The target is a protein from Nocardioides sp. that contains an HNH endonuclease signature motif. Its site is built mostly from loops, with contributions from helix and strand, and offers aromatic side chains, several arginines and a proline-rich C-terminal tail.

Target sequence: EVPDRIREQSVLLNPTCVFPWCTRSARGCDSDHIQPYDAGGSTASDNIAPLCRRHHRLKTHGGWRYTRLDPGSFLWNSPHGYTYLRDPTGTTDVTGDVSRDRRPPPDRRPDLSPDRRP

The starting minibinder, 87 residues long: PSKSEIDGQIMWGIVKIEDYIDEYKNVTKEDVKKFIKKYVLPNLPEEFREMFYELIEYLDKADSEKSIDDLLEEKRKELHKKYVENQ

Predicted structure:
């Protein structure tokens, strides 16, 4: 279990889930051990990062792996062997077959309300 | 496009849909289809849009008992197999 102080430090360092392209608020995220606890990973702010429940499961069970390069930057490896850099500006494809970033640019969230249910 | 670029476009779109579902309450299949049409498709290069039209069709035809989460995971795997693993 991660102490509240360490969780708060991780949220301040990384305000959103650190999975590629994710923008879920870190306050709703799990506190993930970058190096797993059962593999000797410490419970310290330099080894704790926020992952939303979905992407935490994907890291745990889906073959995605990551390391921290510095407090706000993470290097992710997909289960297909591709590499993505997540930093404060977004996500960039940095696989060895590097090309121009072809991802759509971030844009404003659409003004779509979910259909309300009775 | 390279395999890593295709992988990235699939995941970008899926992650945006997942963020949408997680941010709002009571998101339905119809809400997801509207989100894809208004947000995901316009922000994808044209050569990647077919993958998300396939997802829209899958949501339309899917068994009503499967959750949106299950449908997304199934299609994510299928898209990777079809467009990334199989070239």

All structures and binding outcomes here are computational estimates, and none has been measured. Each variant is made from, and compared with, the best design so far, called the incumbent. At the start, the binder's first helix makes most of the contacts, while helix 2 meets the target's tail and helix 4 adds a few more.

Carrying D22N, the complex is predicted to be far less stable than the incumbent. Binder Asp22, in helix 1, forms a salt bridge with target Arg54 and lies against target Arg24. Asparagine has nearly the same shape but no charge. The variant cannot be placed reliably on the target, but lost attraction to the arginines is a reasonable explanation.

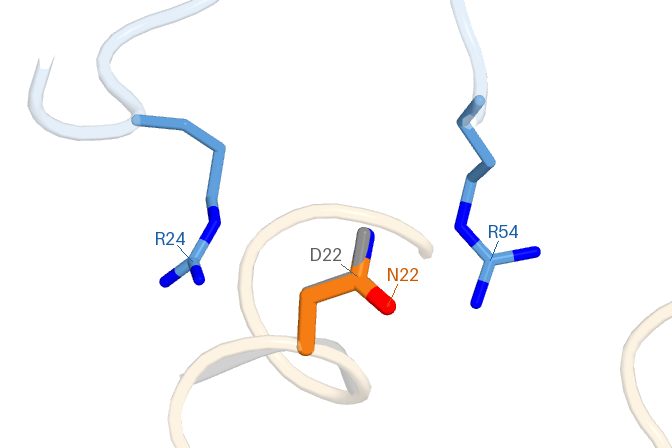
D22N laid onto the incumbent's pose, with the old side chain gray, the new one orange, and target Arg24 and Arg54 blue. In every panel, a dashed line is a polar contact in that particular model; only those that persist from model to model count as bonds in the text.

Once E23D is introduced, the design is expected to become a weaker binder. Binder Glu23, at the end of helix 1, pairs with Arg109 in the target's tail. Aspartate keeps the charge but is one methylene shorter, so it may fall short of this partner, though no dependable pose confirms that.

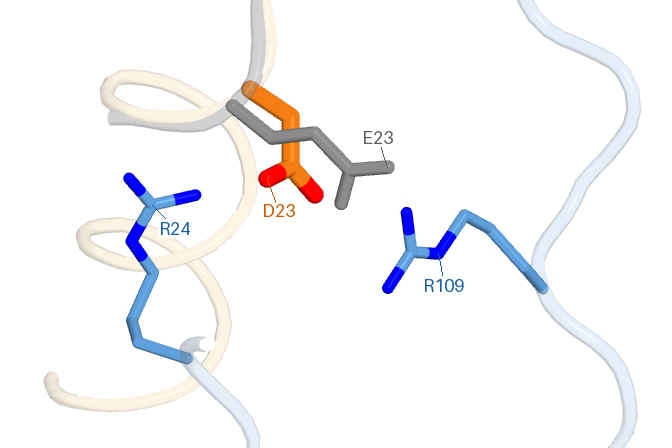
E23D laid onto the incumbent's pose, with target Arg24 and Arg109.

Here is the call for K3Y: predicted binding is down. Binder Lys3 rests against target Tyr82 near the start of helix 1. A rigid ring may fit there less easily than a flexible chain, but the variant's placement is uncertain.

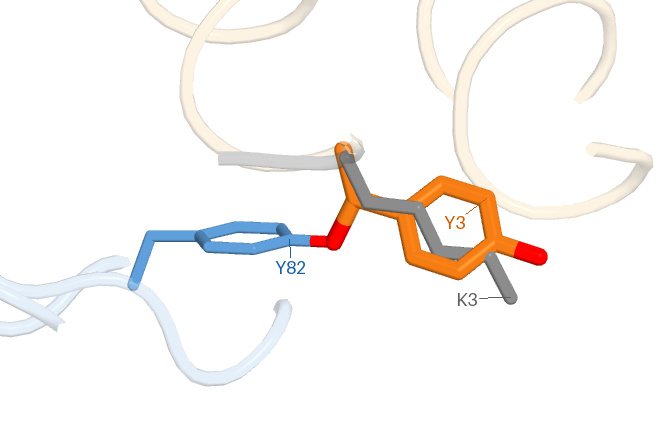
K3Y beside target Tyr82.

G8L likely disfavors complex formation. At binder Gly8, the backbone of helix 1 comes close enough to hydrogen-bond with target Tyr84. No trustworthy pose emerges for leucine, whose bulk plausibly obstructs that approach.

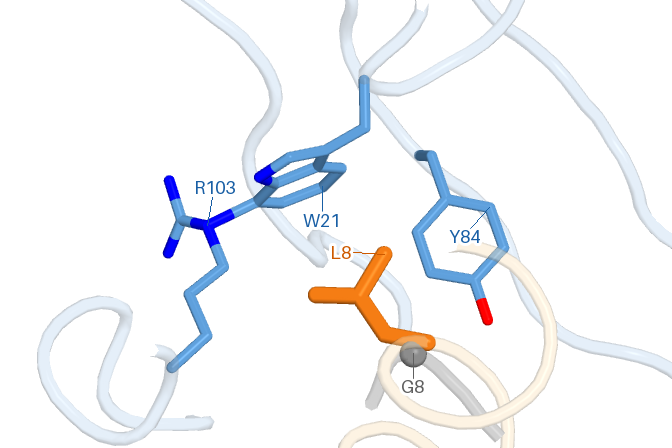
G8L with target Trp21, Tyr84 and Arg103.

For binding to the target, D7N is predicted to be very harmful. Binder Asp7, in helix 1, touches target Tyr82 and hydrogen-bonds with target Tyr84. The new contacts are unresolved, but an amide accepts a hydrogen bond from a tyrosine hydroxyl less strongly than a carboxylate does, which could explain the loss.

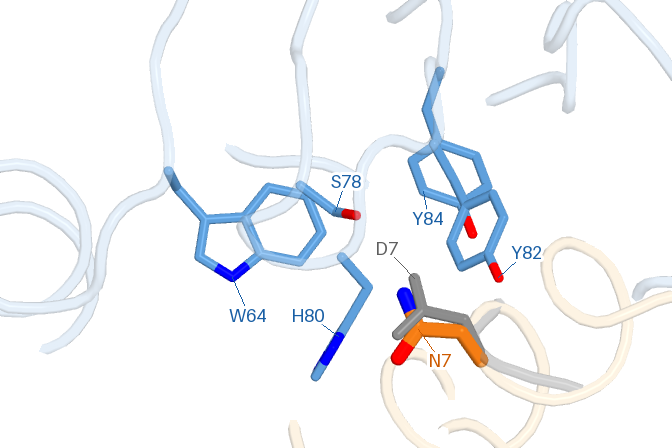
D7N laid onto the incumbent's pose, with target Trp64, Ser78, His80, Tyr82 and Tyr84.

On the matter of K3R, modelled binding suffers. Arginine preserves the positive charge of binder Lys3, yet gives no reliable arrangement. Since tyrosine also loses here, lysine's slender shape may suit target Tyr82 better than a broad, flat group.

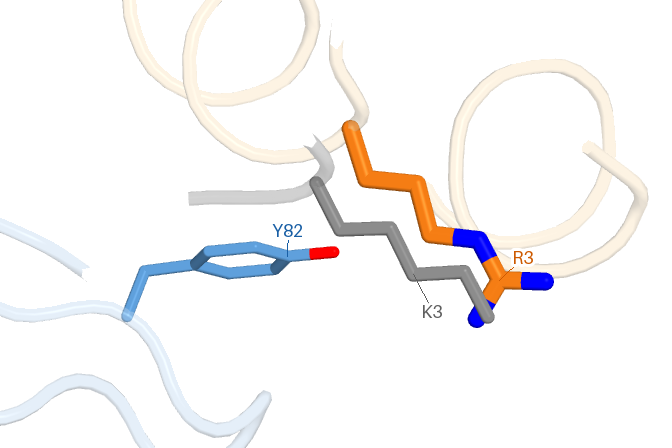
K3R beside target Tyr82.

Carrying D22E, the modelled complex appears less stable than the incumbent. Glutamate still offers target Arg54 a negative charge, but on a longer arm, and its contacts are uncertain. The loss is smaller than with asparagine, suggesting that charge matters most and length also counts.

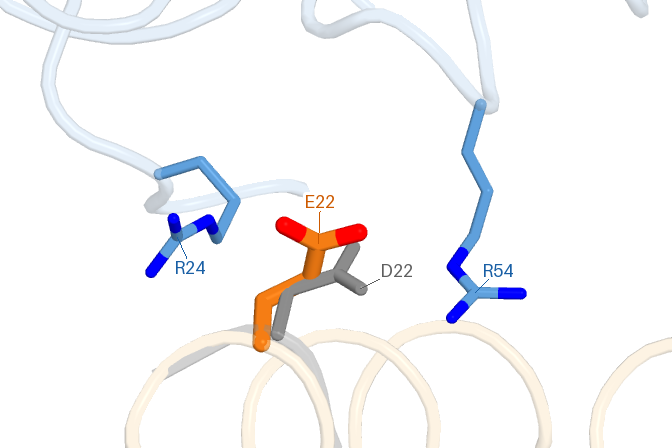
D22E laid onto the incumbent's pose, with target Arg24 and Arg54.

With S4V introduced, the design is predicted to bind far more weakly. Binder Ser4, early in helix 1, nestles against target Tyr82 and Thr95 and hydrogen-bonds with target Asp93, while its backbone bonds to target Tyr84. Valine removes the hydroxyl and adds a branch. Either could hurt, and without a credible pose they cannot be separated.

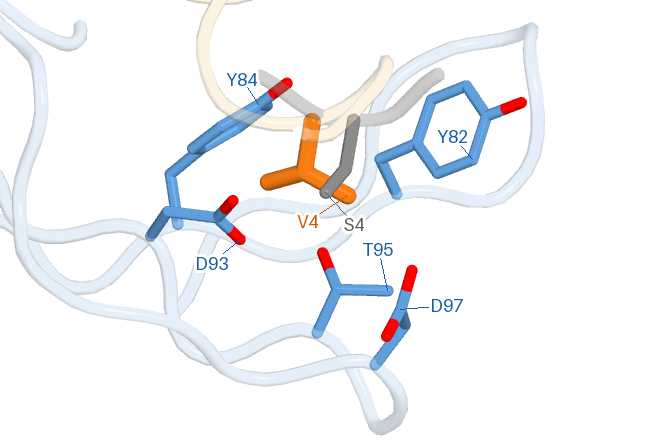
S4V laid onto the incumbent's pose, with target Tyr82, Tyr84, Asp93 and Thr95.

The call for D19N is that predicted binding is sharply up, and this variant becomes the incumbent. Binder Asp19, in helix 1, hydrogen-bonds to both the backbone and side chain of target Thr23. Asparagine keeps both bonds and leans on target Cys22 in place of Arg24. An amide can donate as well as accept hydrogen bonds and costs less to bury than a charge, which may suit this loop.

The binder also repositions. Its Glu23 trades target Arg109 for Arg24, and its Gln9 and Trp12 pick up Arg109, while its Met11 and Phe35 leave target Phe19 and Pro110, respectively. The gain may owe something to this wider rearrangement.

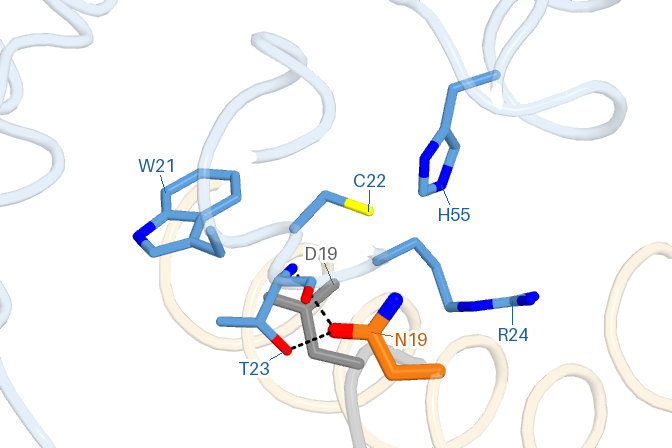
D19N with target Trp21, Cys22, Thr23, Arg24 and His55.

G8A likely disfavors complex formation, and by a wide margin. Binder Gly8 now only grazes target Trp21 and Tyr84, whereas alanine presses on both. The binder shifts, separating its Glu23 from target Arg24 and its Asn43 from target Arg109. Together with the leucine result, this suggests that even a methyl group is too much here.

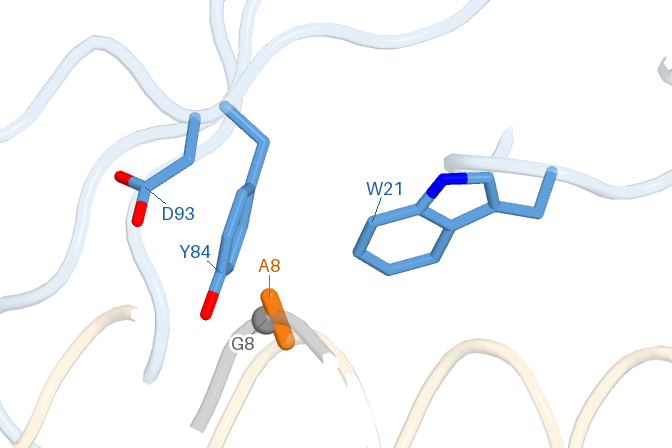
G8A with target Trp21, Tyr84 and Asp93.

For binding to the target, E5Q is computed to be beneficial, and it joins D19N in the incumbent. Binder residue 5, in helix 1, only brushes target Asp93 before and after, but the backbone of binder Ser4 regains its hydrogen bond to target Tyr84. Removing a negative charge near an aspartate probably eases repulsion and lets this end of the helix settle.

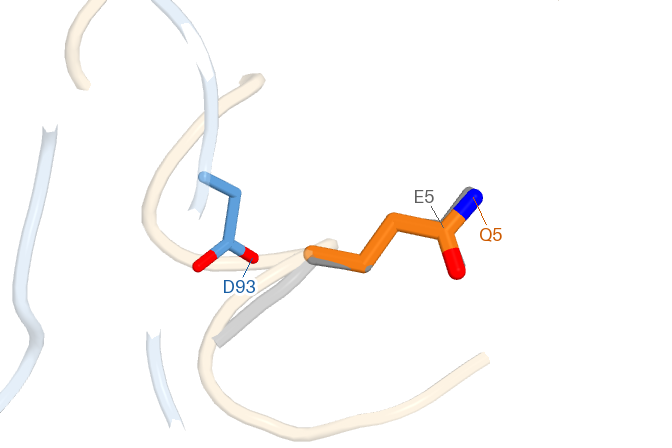
E5Q near target Asp93.

As for R76S, predicted binding suffers. Binder Arg76, in helix 4, makes glancing contact with target His80, which serine does not maintain. Binder Ser4 also loses its bond to target Tyr84, and binder Val15 leaves target His55, so the cost may be indirect.

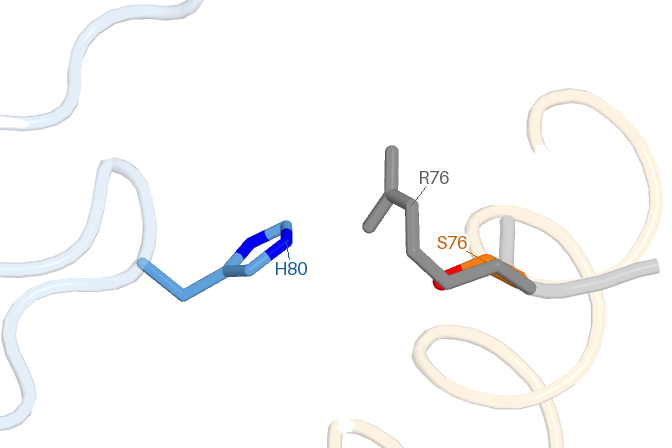
R76S near target His80.

Carrying K38D, the modelled complex appears about as stable as the incumbent, which stays. Binder Lys38, in helix 2, skims target Asp115, while aspartate finds no lasting partner. The pose moves, bringing binder Tyr39 onto target Pro110 and taking binder Phe35 off target Pro114, among other exchanges. Tolerance of a charge reversal suggests that the lysine contributes little.

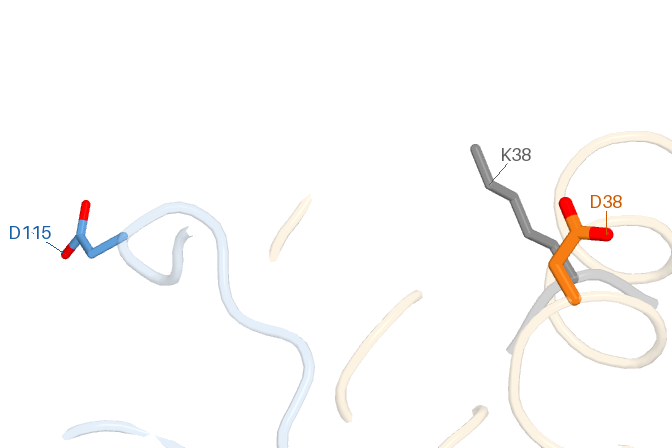
K38D near target Asp115.

Once Q9N is introduced, the binder is expected to bind more weakly. Binder Gln9, in helix 1, hydrogen-bonds with target Arg109. In a shifted pose, the shorter asparagine instead meets target Pro104 and the backbone of target Arg102, and binder Trp12 leaves target Arg109 and Leu112 for Pro105. The new contacts apparently do not repay the old ones.

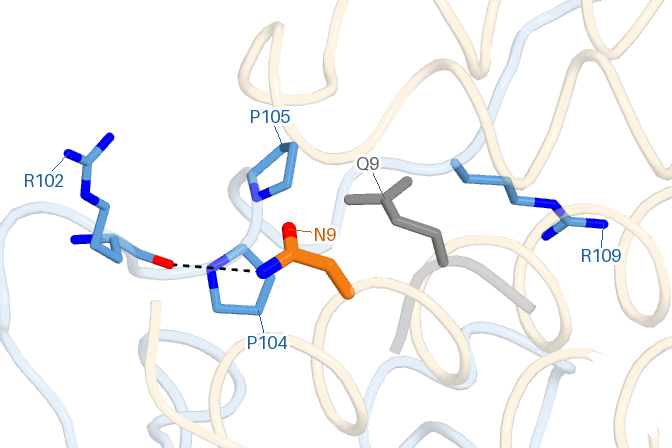
Q9N with target Arg102, Pro104, Pro105 and Arg109.

Here is the call for D22Q: predicted binding is down steeply. Glutamine stays against target Arg24 and adds a backbone hydrogen bond to it, but the salt bridge with target Arg54 is gone. Both neutral amides thus fare badly, strengthening the inference that this position needs its charge.

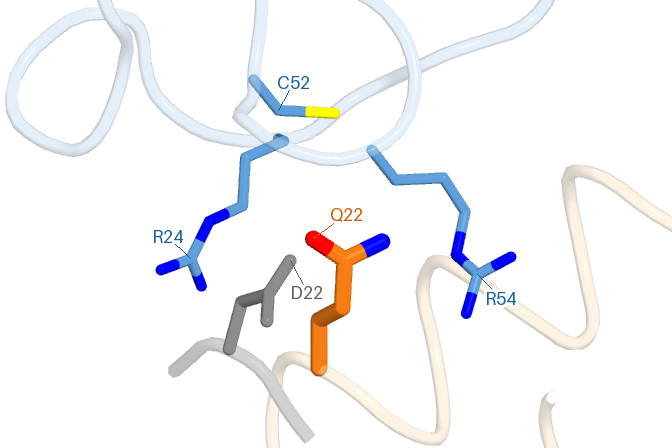
D22Q with target Arg24, Cys52 and Arg54.

E23D, made on the present incumbent, likely leaves complex formation about unchanged and is not kept. Binder Glu23 now pairs with target Arg24, and aspartate preserves that salt bridge. The same mutation was unfavorable when the partner was target Arg109, so the length needed seems to depend on the pose.

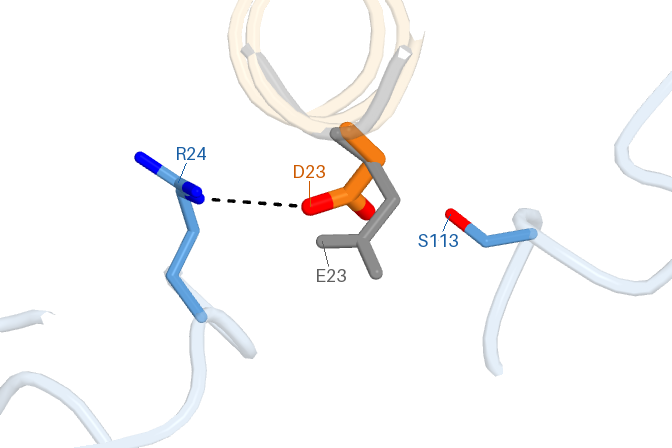
E23D with target Arg24 and Ser113.

For binding to the target, Y39E is predicted to be largely inconsequential, and the incumbent stands. Binder Tyr39, in helix 2, lies along the target's tail from Leu112 to Asp115 and hydrogen-bonds to the backbone of Ser113. Glutamate holds none of these contacts, and binder Gln9 and Trp12 lose target Arg109 as the pose shifts. The contacts do not explain why so much loss costs so little.

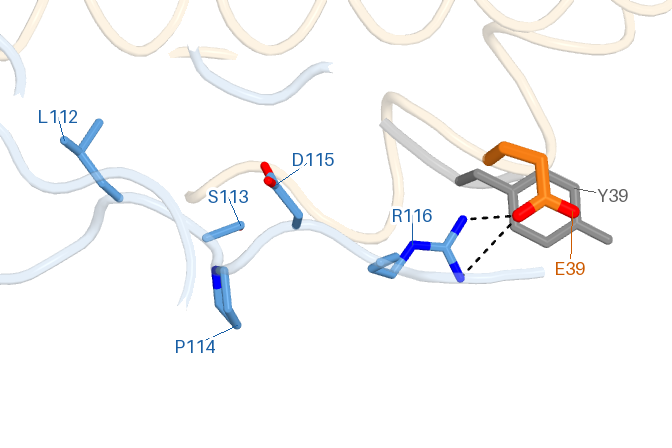
Y39E with target Leu112, Ser113, Pro114, Asp115 and Arg116.

On the matter of Q5F, computed binding is essentially unaffected, so glutamine remains. A faint contact with target Asp93 becomes a hydrogen bond from the phenylalanine's backbone, while binder Gly8 and Val15 lose contacts with target Tyr84 and His55, respectively. Two very different neutral residues perform alike, supporting the idea that the earlier gain came from removing the charge.

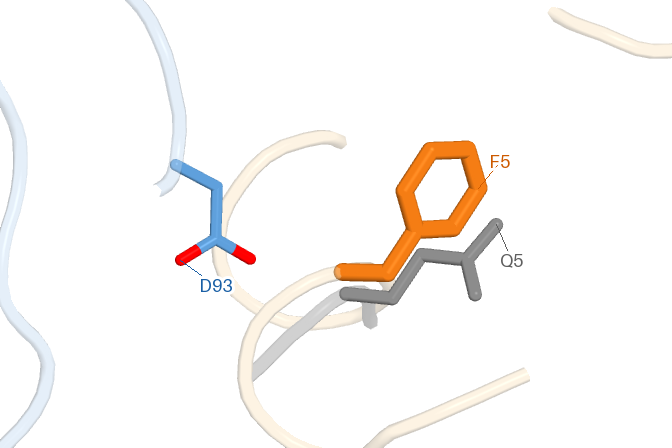
Q5F near target Asp93.

Carrying E85Y, the complex is predicted to be less stable than the incumbent. Neither side chain has a persistent target contact at this position in binder helix 4. The pose nevertheless moves, and binder Lys16 leaves target Leu112 while binder Asn43 loses its backbone bond to target Arg109. Nothing local accounts for that movement.

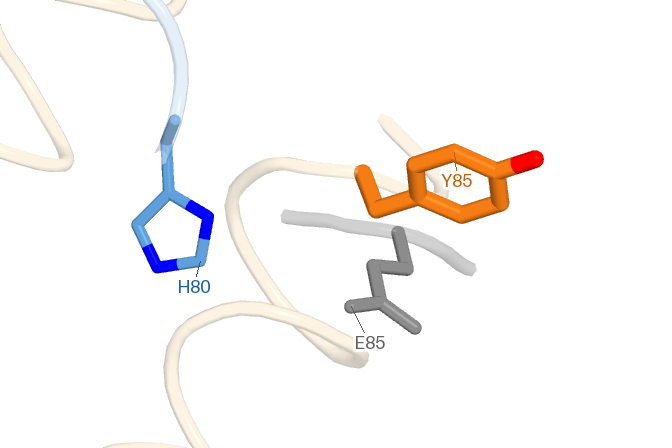
E85Y with target His80.

The best design overall carries E5Q/D19N and is predicted to bind far better than the start, with a confidently modelled interface.

Its sequence: PSKSQIDGQIMWGIVKIENYIDEYKNVTKEDVKKFIKKYVLPNLPEEFREMFYELIEYLDKADSEKSIDDLLEEKRKELHKKYVENQ

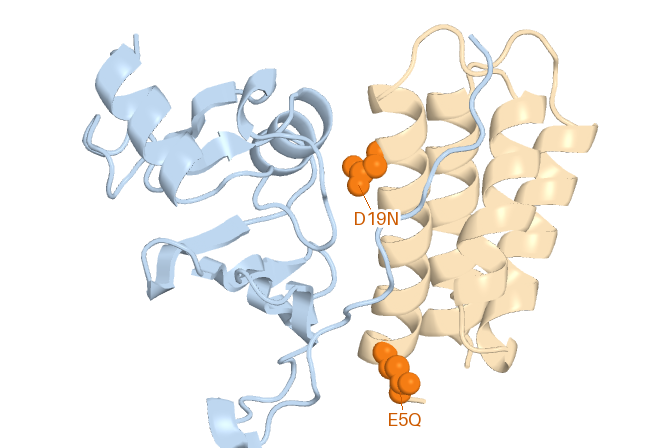
The whole final complex, with the target pale blue, the binder pale orange and the E5Q/D19N side chains as orange spheres.

The predictions favor a binder that lays helix 1 closely across the site. Near target Tyr82, Tyr84 and Asp93, they prefer a slender Lys3, a small hydroxyl-bearing Ser4, an uncharged residue 5, a charged Asp7 and glycine at position 8. Farther along the binder, they favor Gln9 reaching target Arg109, neutral Asn19 bonding with target Thr23, and the short acid Asp22 pairing with target Arg54. Either acid serves at position 23 once its partner is target Arg24. Binder Met11, Trp12 and Val15 cover the aromatic patch around target Trp21, although no variant tests them.

On the binder, the changes to avoid are adding bulk at position 8, neutralizing position 7 or 22, putting valine at 4, shortening Gln9 and restoring an acid at 5 or 19. Lys38 and Tyr39 in helix 2 each tolerate an acidic replacement, whereas the predictions favor keeping Arg76 and Glu85 in helix 4, despite how little they touch the target.